Mutational analysis of a nanobody against a bacterial DUF305 domain-containing protein

Target, a bacterial DUF305 domain-containing protein: MHFMAGMIGHHAQAIAMAGWAPTHGASQAVRVLCERIVVAQTDEIAMSQRWLREHGEYVPPADPRGHIMQGMDQPMLMPGMLTPAQMAQLDSARGTNFDRLFLTDMIQHHQGAITMVQQLLAVPGAAQDGPVFRFASDVNADQTTEINRMKLMLDNLKQGSSQ

Starting nanobody, numbered sequentially along the chain: QVQLQESGGGLVQAGGSLRLSCAASGHTSSSGSMGWFRQAPGKEREFVGAIWTILGATSYADSVKDRFTISRDNAKNTVYLEMNNLKPEDTAVYYCAADRAFRIELDKEEYYDYWGQGTQVTVSS

Co-folded model of the target and the binder:
Amino acid sequence: MHFMAGMIGHHAQAIAMAGWAPTHGASQAVRVLCERIVVAQTDEIAMSQRWLREHGEYVPPADPRGHIMQGMDQPMLMPGMLTPAQMAQLDSARGTNFDRLFLTDMIQHHQGAITMVQQLLAVPGAAQDGPVFRFASDVNADQTTEINRMKLMLDNLKQGSSQ
Amino acid sequence: QVQLQESGGGLVQAGGSLRLSCAASGHTSSSGSMGWFRQAPGKEREFVGAIWTILGATSYADSVKDRFTISRDNAKNTVYLEMNNLKPEDTAVYYCAADRAFRIELDKEEYYDYWGQGTQVTVSS
């Protein structure tokens, strides 16, 4: 599995999850976060697809169900991705329950992307391509920052609901 | 609201090609989807294919996979259905549809709130 290809489906699911915020009663803070996720990860999908195209590699579609292998239409789940049941649970949630479940699930999802970066960098010589290394480093930094923000937001919700 | 207008239907010989267009006007959603359904005489309307607007990815019914291609022109707010290697069984009224909510599944007719009036495609044998 090529790291650049696996990120396309991974990011597509994050965009799908964030795309529910405007229609599922998300708080203002979660809606702003989701807008940022959509913009940033749309750009990263485009960069991944361009890199693969320029290198003559198979370019998987940005399918929110997962990674689509060449010649196949059945998705594979990447680390941290939600199962269909988990996606259905998130899609059914509204309001504060949507916020809580979204933050929980997106933290898991982001951690999966970081795991994929760690797996790439653990392979000797794997990040020799400058653009791939920069992309992986940016993903690691950006998603670590977003995880920390989401954990704080989730903690604030738990404190508010304990009364 | 959203209004959809299909064009490009007609009569074509088997093995031929045809390109349908669906122009959308009014308030559309970048988070939604646009798709194509078809209805042959005496049959229920069936899913042909659709595009997640924000992602640009497409999904197709098995019967048209590898023969039909959906694309979108963001500047014109138009979705296209390029149909190649047409068969007599592709004869139907083709409908454009739009869903303003984001959905993982694109093939559920009840998800689409806006529909065009349809365009006839007839494939002669």

All structures and binding effects described here are predicted by computation, and none has been measured.

1. Mutations I54Y and L55I change neighbouring residues in CDR2 of the nanobody. Ile54 rests on target Ile15 and Val38, both in helices, while Leu55 contacts target Ala12, Ile15, Ala62 and Pro64. The variant is predicted to bind far worse than the starting sequence, and no reliable binding pose is found. A bulky phenol beside a β-branched side chain may fit this nonpolar patch poorly, although this variant does not separate the two effects.

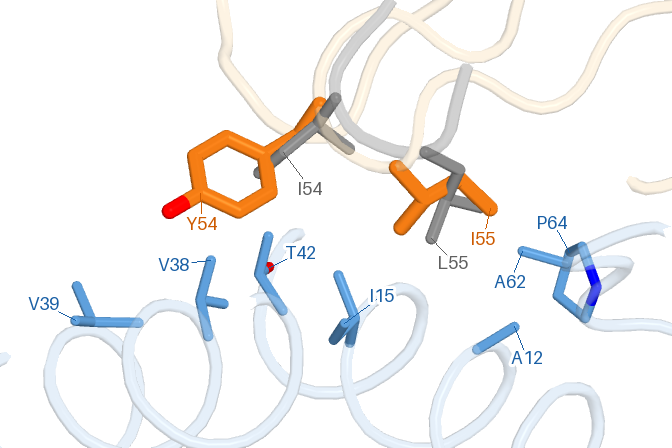
Mutations I54Y and L55I, with old side chains in gray, new ones in orange and target residues, including Ala12, Ile15, Val38 and Pro64, in blue. These views use one predicted model apiece and draw its polar contacts as dashes; the description keeps to bonds found in a majority of the models.

2. A57I enlarges a CDR2 alanine that lies against Ala62 in a target loop. The calculation strongly disfavors the change. The variant cannot be placed on the target with confidence, so its contacts are unknown, but there may be too little room beside the loop for a branched side chain.

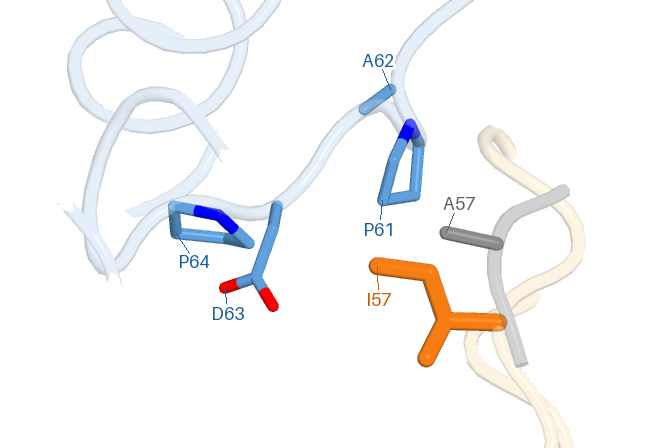
A57I beside target Pro61, Ala62, Asp63 and Pro64.

3. A57G removes the methyl group from the same alanine, the neighbour of target Ala62. The predicted effect is large and negative, with no dependable model of the complex. Glycine offers less contact surface and may make CDR2 more flexible. Taken with A57I, this suggests a narrow size preference at position 57.

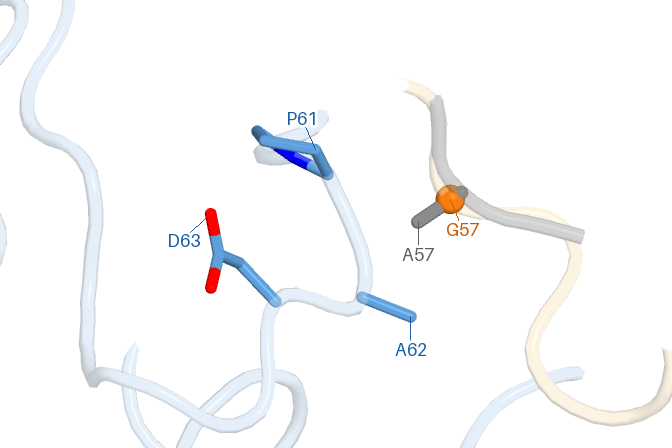
A57G with target Pro61, Ala62 and Asp63.

4. I54Y alone puts tyrosine in place of the CDR2 isoleucine that contacts target Ile15 and Val38. This variant ranks far lower than the parent sequence and has no well-defined pose. The tyrosine is therefore sufficient for a large predicted loss without L55I, possibly because its ring and hydroxyl are awkward to accommodate against these aliphatic side chains.

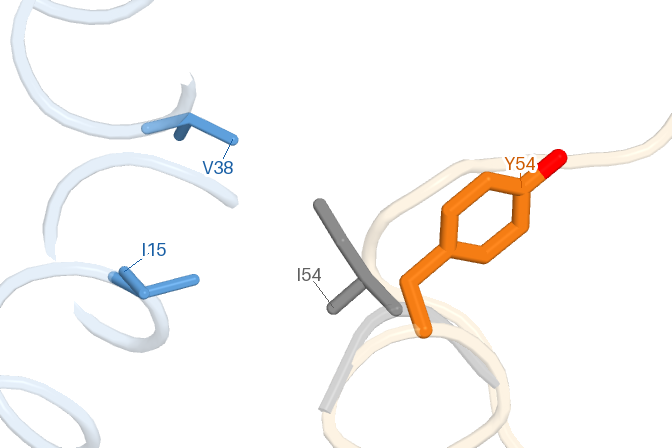
I54Y next to target Ile15 and Val38.

5. In CDR3, F102E replaces a phenylalanine that lies against target Ala16 and Trp20 and makes a backbone hydrogen bond to Trp20. The result is a much poorer predicted binder whose position on the target is uncertain. Glutamate probably gives up the ring's nonpolar contacts while bringing a charge to a site where shedding water is costly.

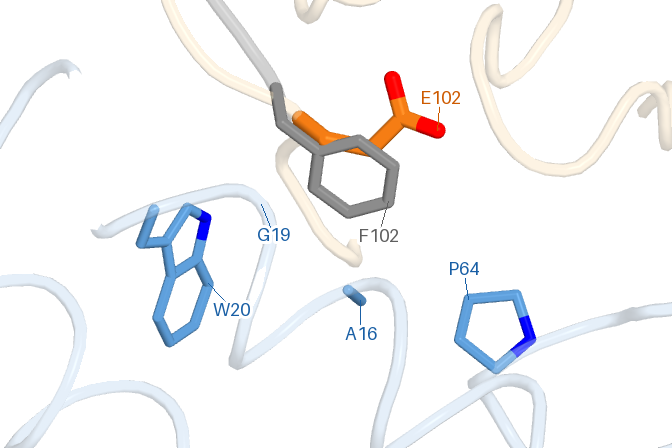
F102E among target Ala16, Gly19, Trp20 and Pro64.

6. L55T and F102S introduce small hydroxyl-bearing residues into CDR2 and CDR3. In the parent sequence, Leu55 meets target Ala12, Ile15, Ala62 and Pro64, and Phe102 meets target Ala16 and Trp20. The pair is heavily disfavored by the calculation, and no credible complex emerges. Loss of nonpolar surface is a likely cause, though the share due to each mutation is unknown.

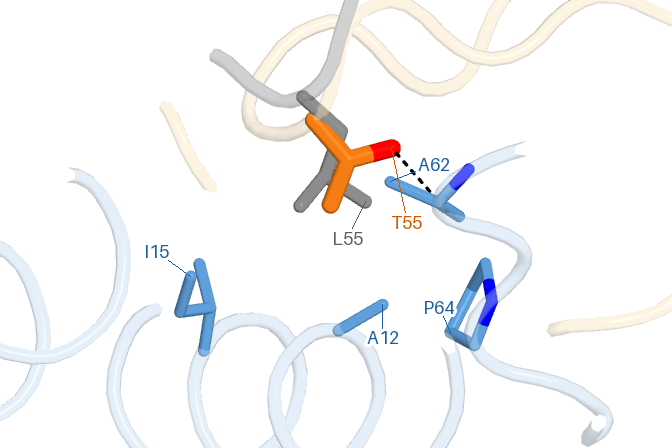
L55T with target Ala12, Ile15, Ala62 and Pro64.

7. L55V shortens the CDR2 leucine that spans target Ala12 and Ile15 on a helix and Ala62 and Pro64 on a loop. Predicted binding is far worse, and the variant has no reliable pose. Because valine is also nonpolar, hydrophobicity alone seems insufficient here. The site may need leucine's reach, or its branching farther from the backbone.

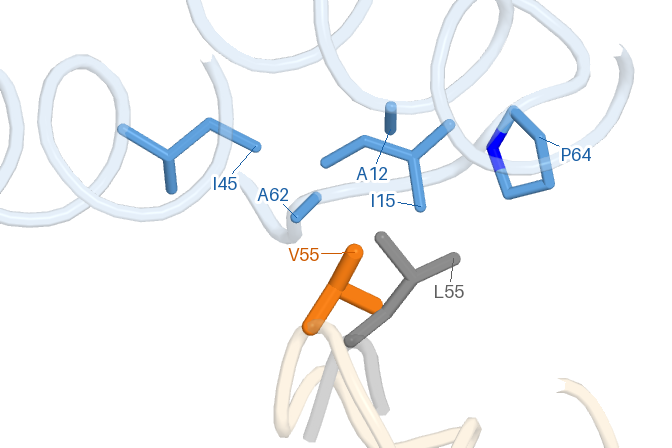
L55V amid target Ala12, Ile15, Ile45, Ala62 and Pro64.

8. I54F adds an aromatic ring where Ile54 touches target Ile15 and Val38, and L55Q adds an amide where Leu55 touches target Ala12, Ile15, Ala62 and Pro64. Their combined predicted effect is strongly negative. No binding mode is established with confidence. Extra bulk at position 54, polarity at position 55 or both could be responsible.

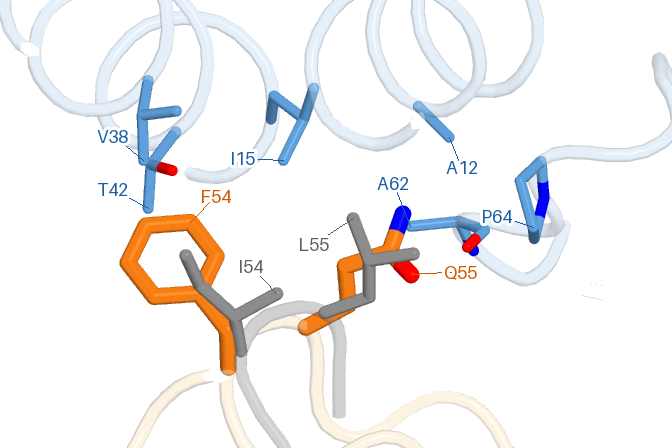
I54F and L55Q, overlaid on the parent's pose, with target residues including Ala12, Ile15, Val38 and Pro64.

9. A57L and I104L place leucine in CDR2 and CDR3. Ala57 adjoins target Ala62, and Ile104 sits against target Trp20, Pro64, Arg65 and Met87. The variant ranks much lower, so the starting nanobody remains the parent sequence. No trustworthy pose is obtained. Crowding at position 57 would agree with the A57I result, but the effect of I104L alone cannot be judged.

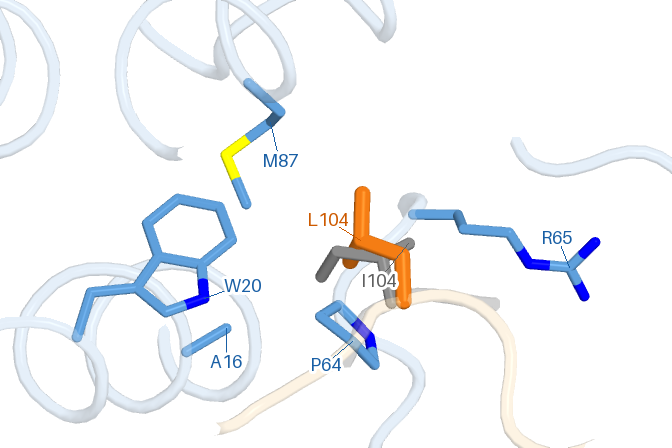
I104L near target Ala16, Trp20, Pro64, Arg65 and Met87.

10. S31N changes a CDR1 serine that only grazes target Gly19. This variant is predicted to bind better and becomes the parent sequence. Asn31 makes marginal contact with target Gly19 and Pro22, while nanobody Ile54 loses its contact with target Ile15. These changes do not readily explain the gain.

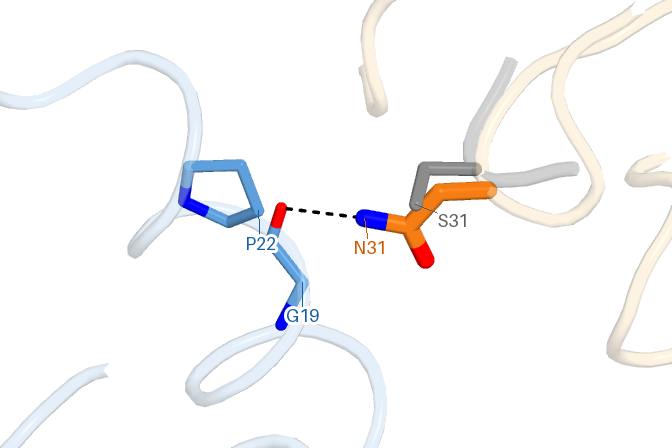
S31N beside target Gly19 and Pro22.

11. F102W enlarges the CDR3 aromatic residue, which in the current parent contacts target Ala16, Gly19, Trp20 and Pro64. The calculation favors the mutation, and it is carried forward with S31N. Trp102 keeps the backbone hydrogen bond to target Trp20 and the contacts with Ala16, Trp20 and Pro64, leaves Gly19, and reaches Arg65 and Met87. The pose also shifts: nanobody Trp52 trades target Asp63 and Arg65 for Ala12, Ile15 and Ala16, and nanobody Ile54 leaves target Val38. The larger indole probably fills the space between the target's helices and loop more fully, and the more nonpolar surroundings of Trp52 may also help.

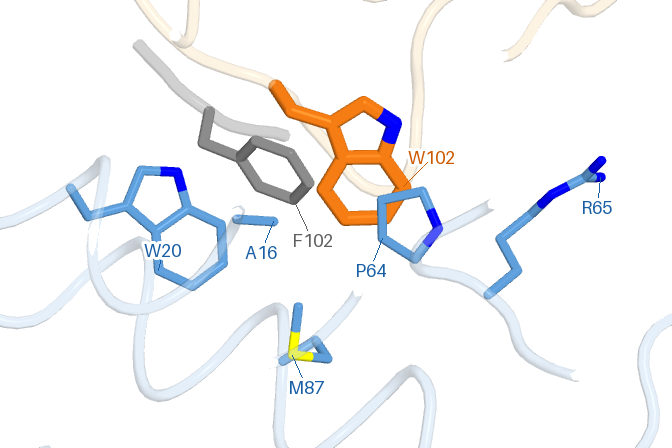
F102W, with the parent overlaid on the variant's pose, among target Ala16, Trp20, Pro64, Arg65 and Met87.

12. W102F and Y111R both alter CDR3. Trp102 contacts target Ala16, Trp20, Pro64, Arg65 and Met87, whereas Tyr111 has no consistent partner on the target. The variant is a far poorer predicted binder, and neither mutation is kept. Phe102 retains the backbone hydrogen bond but rests only on target Ala16 and Pro64, and Arg111 just brushes target Asp91. As the pose shifts, CDR2 gains contacts with target Ala62, Asp63 and Pro64, but nanobody Trp52 loses target Ala12 and nanobody Asn31 loses its contact and hydrogen bond with target Gly19. Removing the indole plausibly contributes, given variant 11, although Y111R may carry its own cost.

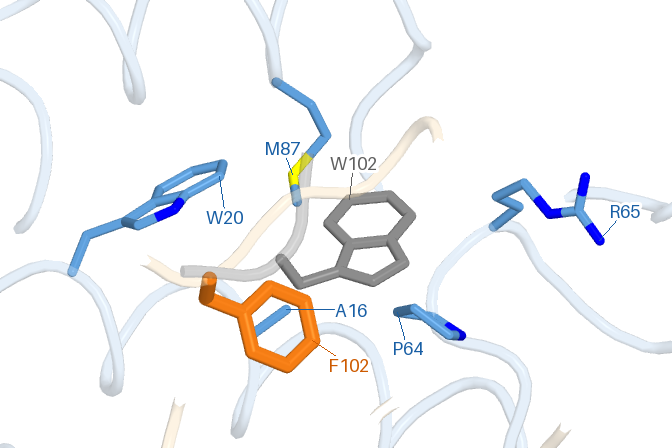
W102F with target Ala16, Trp20, Pro64, Arg65 and Met87.

13. N31K and S33T are made together in CDR1. In the parent sequence, Asn31 lies against target Gly19 and hydrogen-bonds to its backbone, while Ser33 makes no persistent target contact. The predicted effect is positive, and both mutations join F102W in the parent sequence. Lys31 rests on target Val38, Thr33 has no stable target contact, and nanobody Ile104 gains a contact with target Ala88. Lysine's long aliphatic stem may cover Val38 while its charge stays in water, but the gain cannot be assigned to either mutation alone.

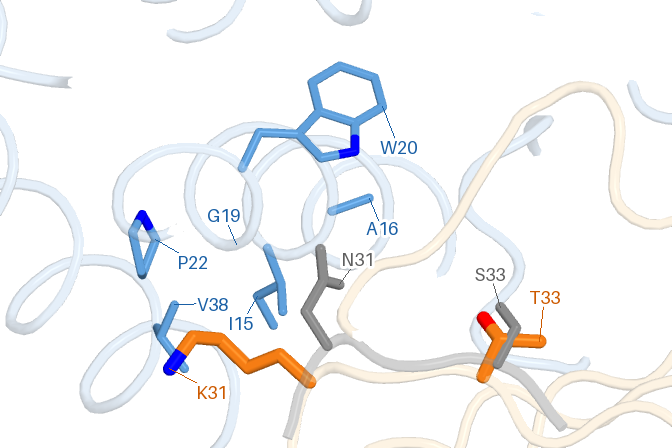
N31K and S33T with target residues including Ile15, Gly19, Pro22 and Val38.

14. R103I replaces a CDR3 arginine that forms a salt bridge with target Asp91 and also lies near the like charge of target Arg94. The variant is strongly disfavored by the calculation, and its binding mode is unresolved. Losing the salt bridge appears to outweigh any relief from repulsion by Arg94.

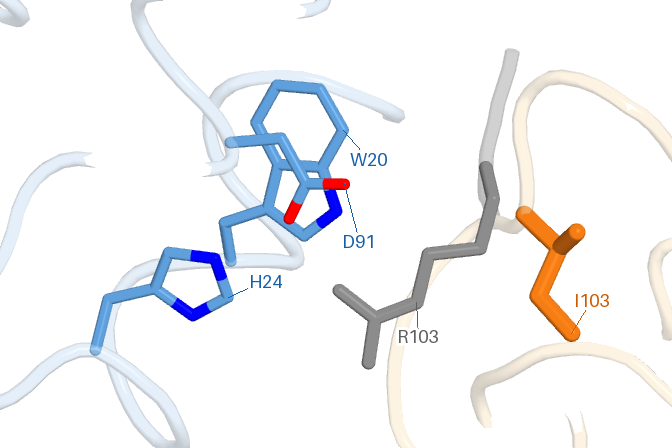
R103I near target Trp20, His24 and Asp91.

15. K31L substitutes leucine for the CDR1 lysine that lies on target Val38. It ranks far lower than the parent sequence. Leu31 finds no lasting contact with the target, and nanobody Leu55 loses its contact with target Ile45. Since serine, asparagine and lysine are all accommodated here, the position may be partly exposed and suit a polar tip, and leucine may be too short to reach Val38.

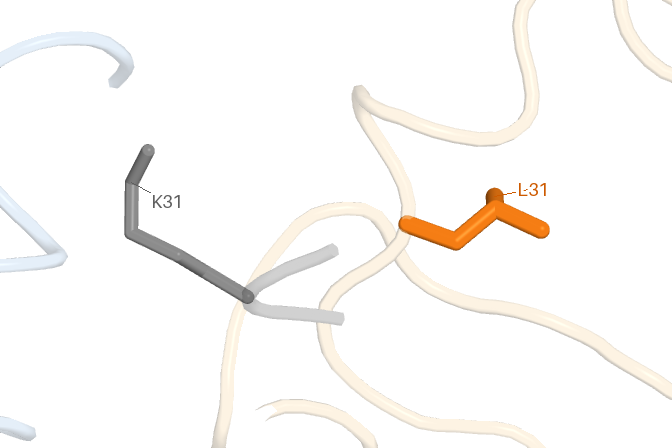
K31L, with the parent overlaid on the variant's pose and no target residue near enough to be drawn.

16. R103W puts an indole in place of the CDR3 arginine that pairs with target Asp91 close to target Arg94. The variant is predicted to bind much worse, leaving the parent sequence unchanged. No convincing pose is found. Neither an aliphatic nor an aromatic residue substitutes for Arg103, which suggests that its charge matters more than its bulk.

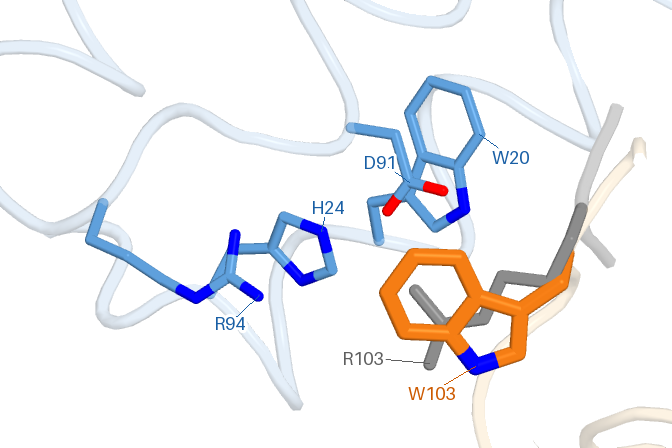
R103W, overlaid on the parent's pose, with target Trp20, His24, Asp91 and Arg94.

The best design overall is variant 13, which differs from the start by S31K, S33T and F102W. It is predicted to bind far better than the starting nanobody, and its interface is modelled with confidence.

Final sequence: QVQLQESGGGLVQAGGSLRLSCAASGHTSSKGTMGWFRQAPGKEREFVGAIWTILGATSYADSVKDRFTISRDNAKNTVYLEMNNLKPEDTAVYYCAADRAWRIELDKEEYYDYWGQGTQVTVSS

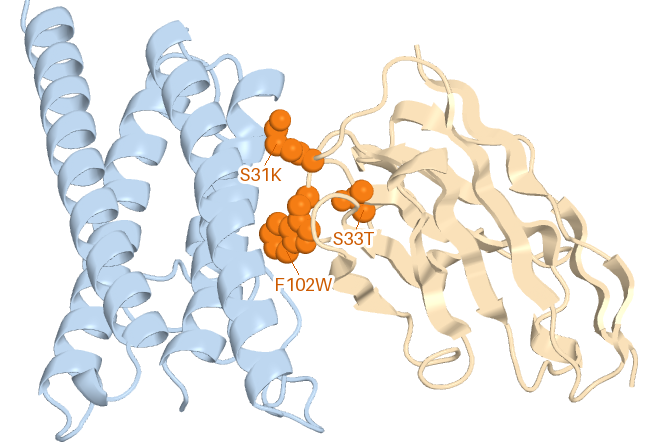
The final complex, with the target in pale blue, the nanobody in pale orange and the side chains that differ from the start as orange spheres.

Against this target, the predictions favor a closely fitted nonpolar interface supported by salt bridges. In CDR2, Trp52 covers target Ala12, Ile15, Ala16 and Pro64, Ile54 meets target Ile15, Leu55 contacts target Ala12, Ile15, Ile45 and Ala62, and Ala57 lies against target Asp63. Of the residues tried, isoleucine is preferred at position 54, leucine at 55 and alanine at 57. In CDR3, position 102 favors a large aromatic residue, with tryptophan spanning target Ala16, Trp20, Pro64, Arg65 and Met87 and keeping the backbone hydrogen bond to Trp20. Nanobody Ile104 extends the nonpolar contact to target Pro84 and Ala88.

Long, positively charged side chains complete the modelled interface. Nanobody Arg103 pairs with target Asp91, and nanobody Lys31, introduced together with Thr33, reaches target Val38. Framework Lys65 pairs with target Asp73 and CDR3 Arg100 touches target Thr23, although these two nanobody positions, like Trp52, are untested by mutation. The predictions argue against tyrosine at 54, valine at 55, either enlarging or removing the side chain at 57, glutamate at 102, and hydrophobic replacements for Lys31 or Arg103. Polar residues at 55 and serine at 102 also appear unfavorable, but that evidence comes only from paired mutations.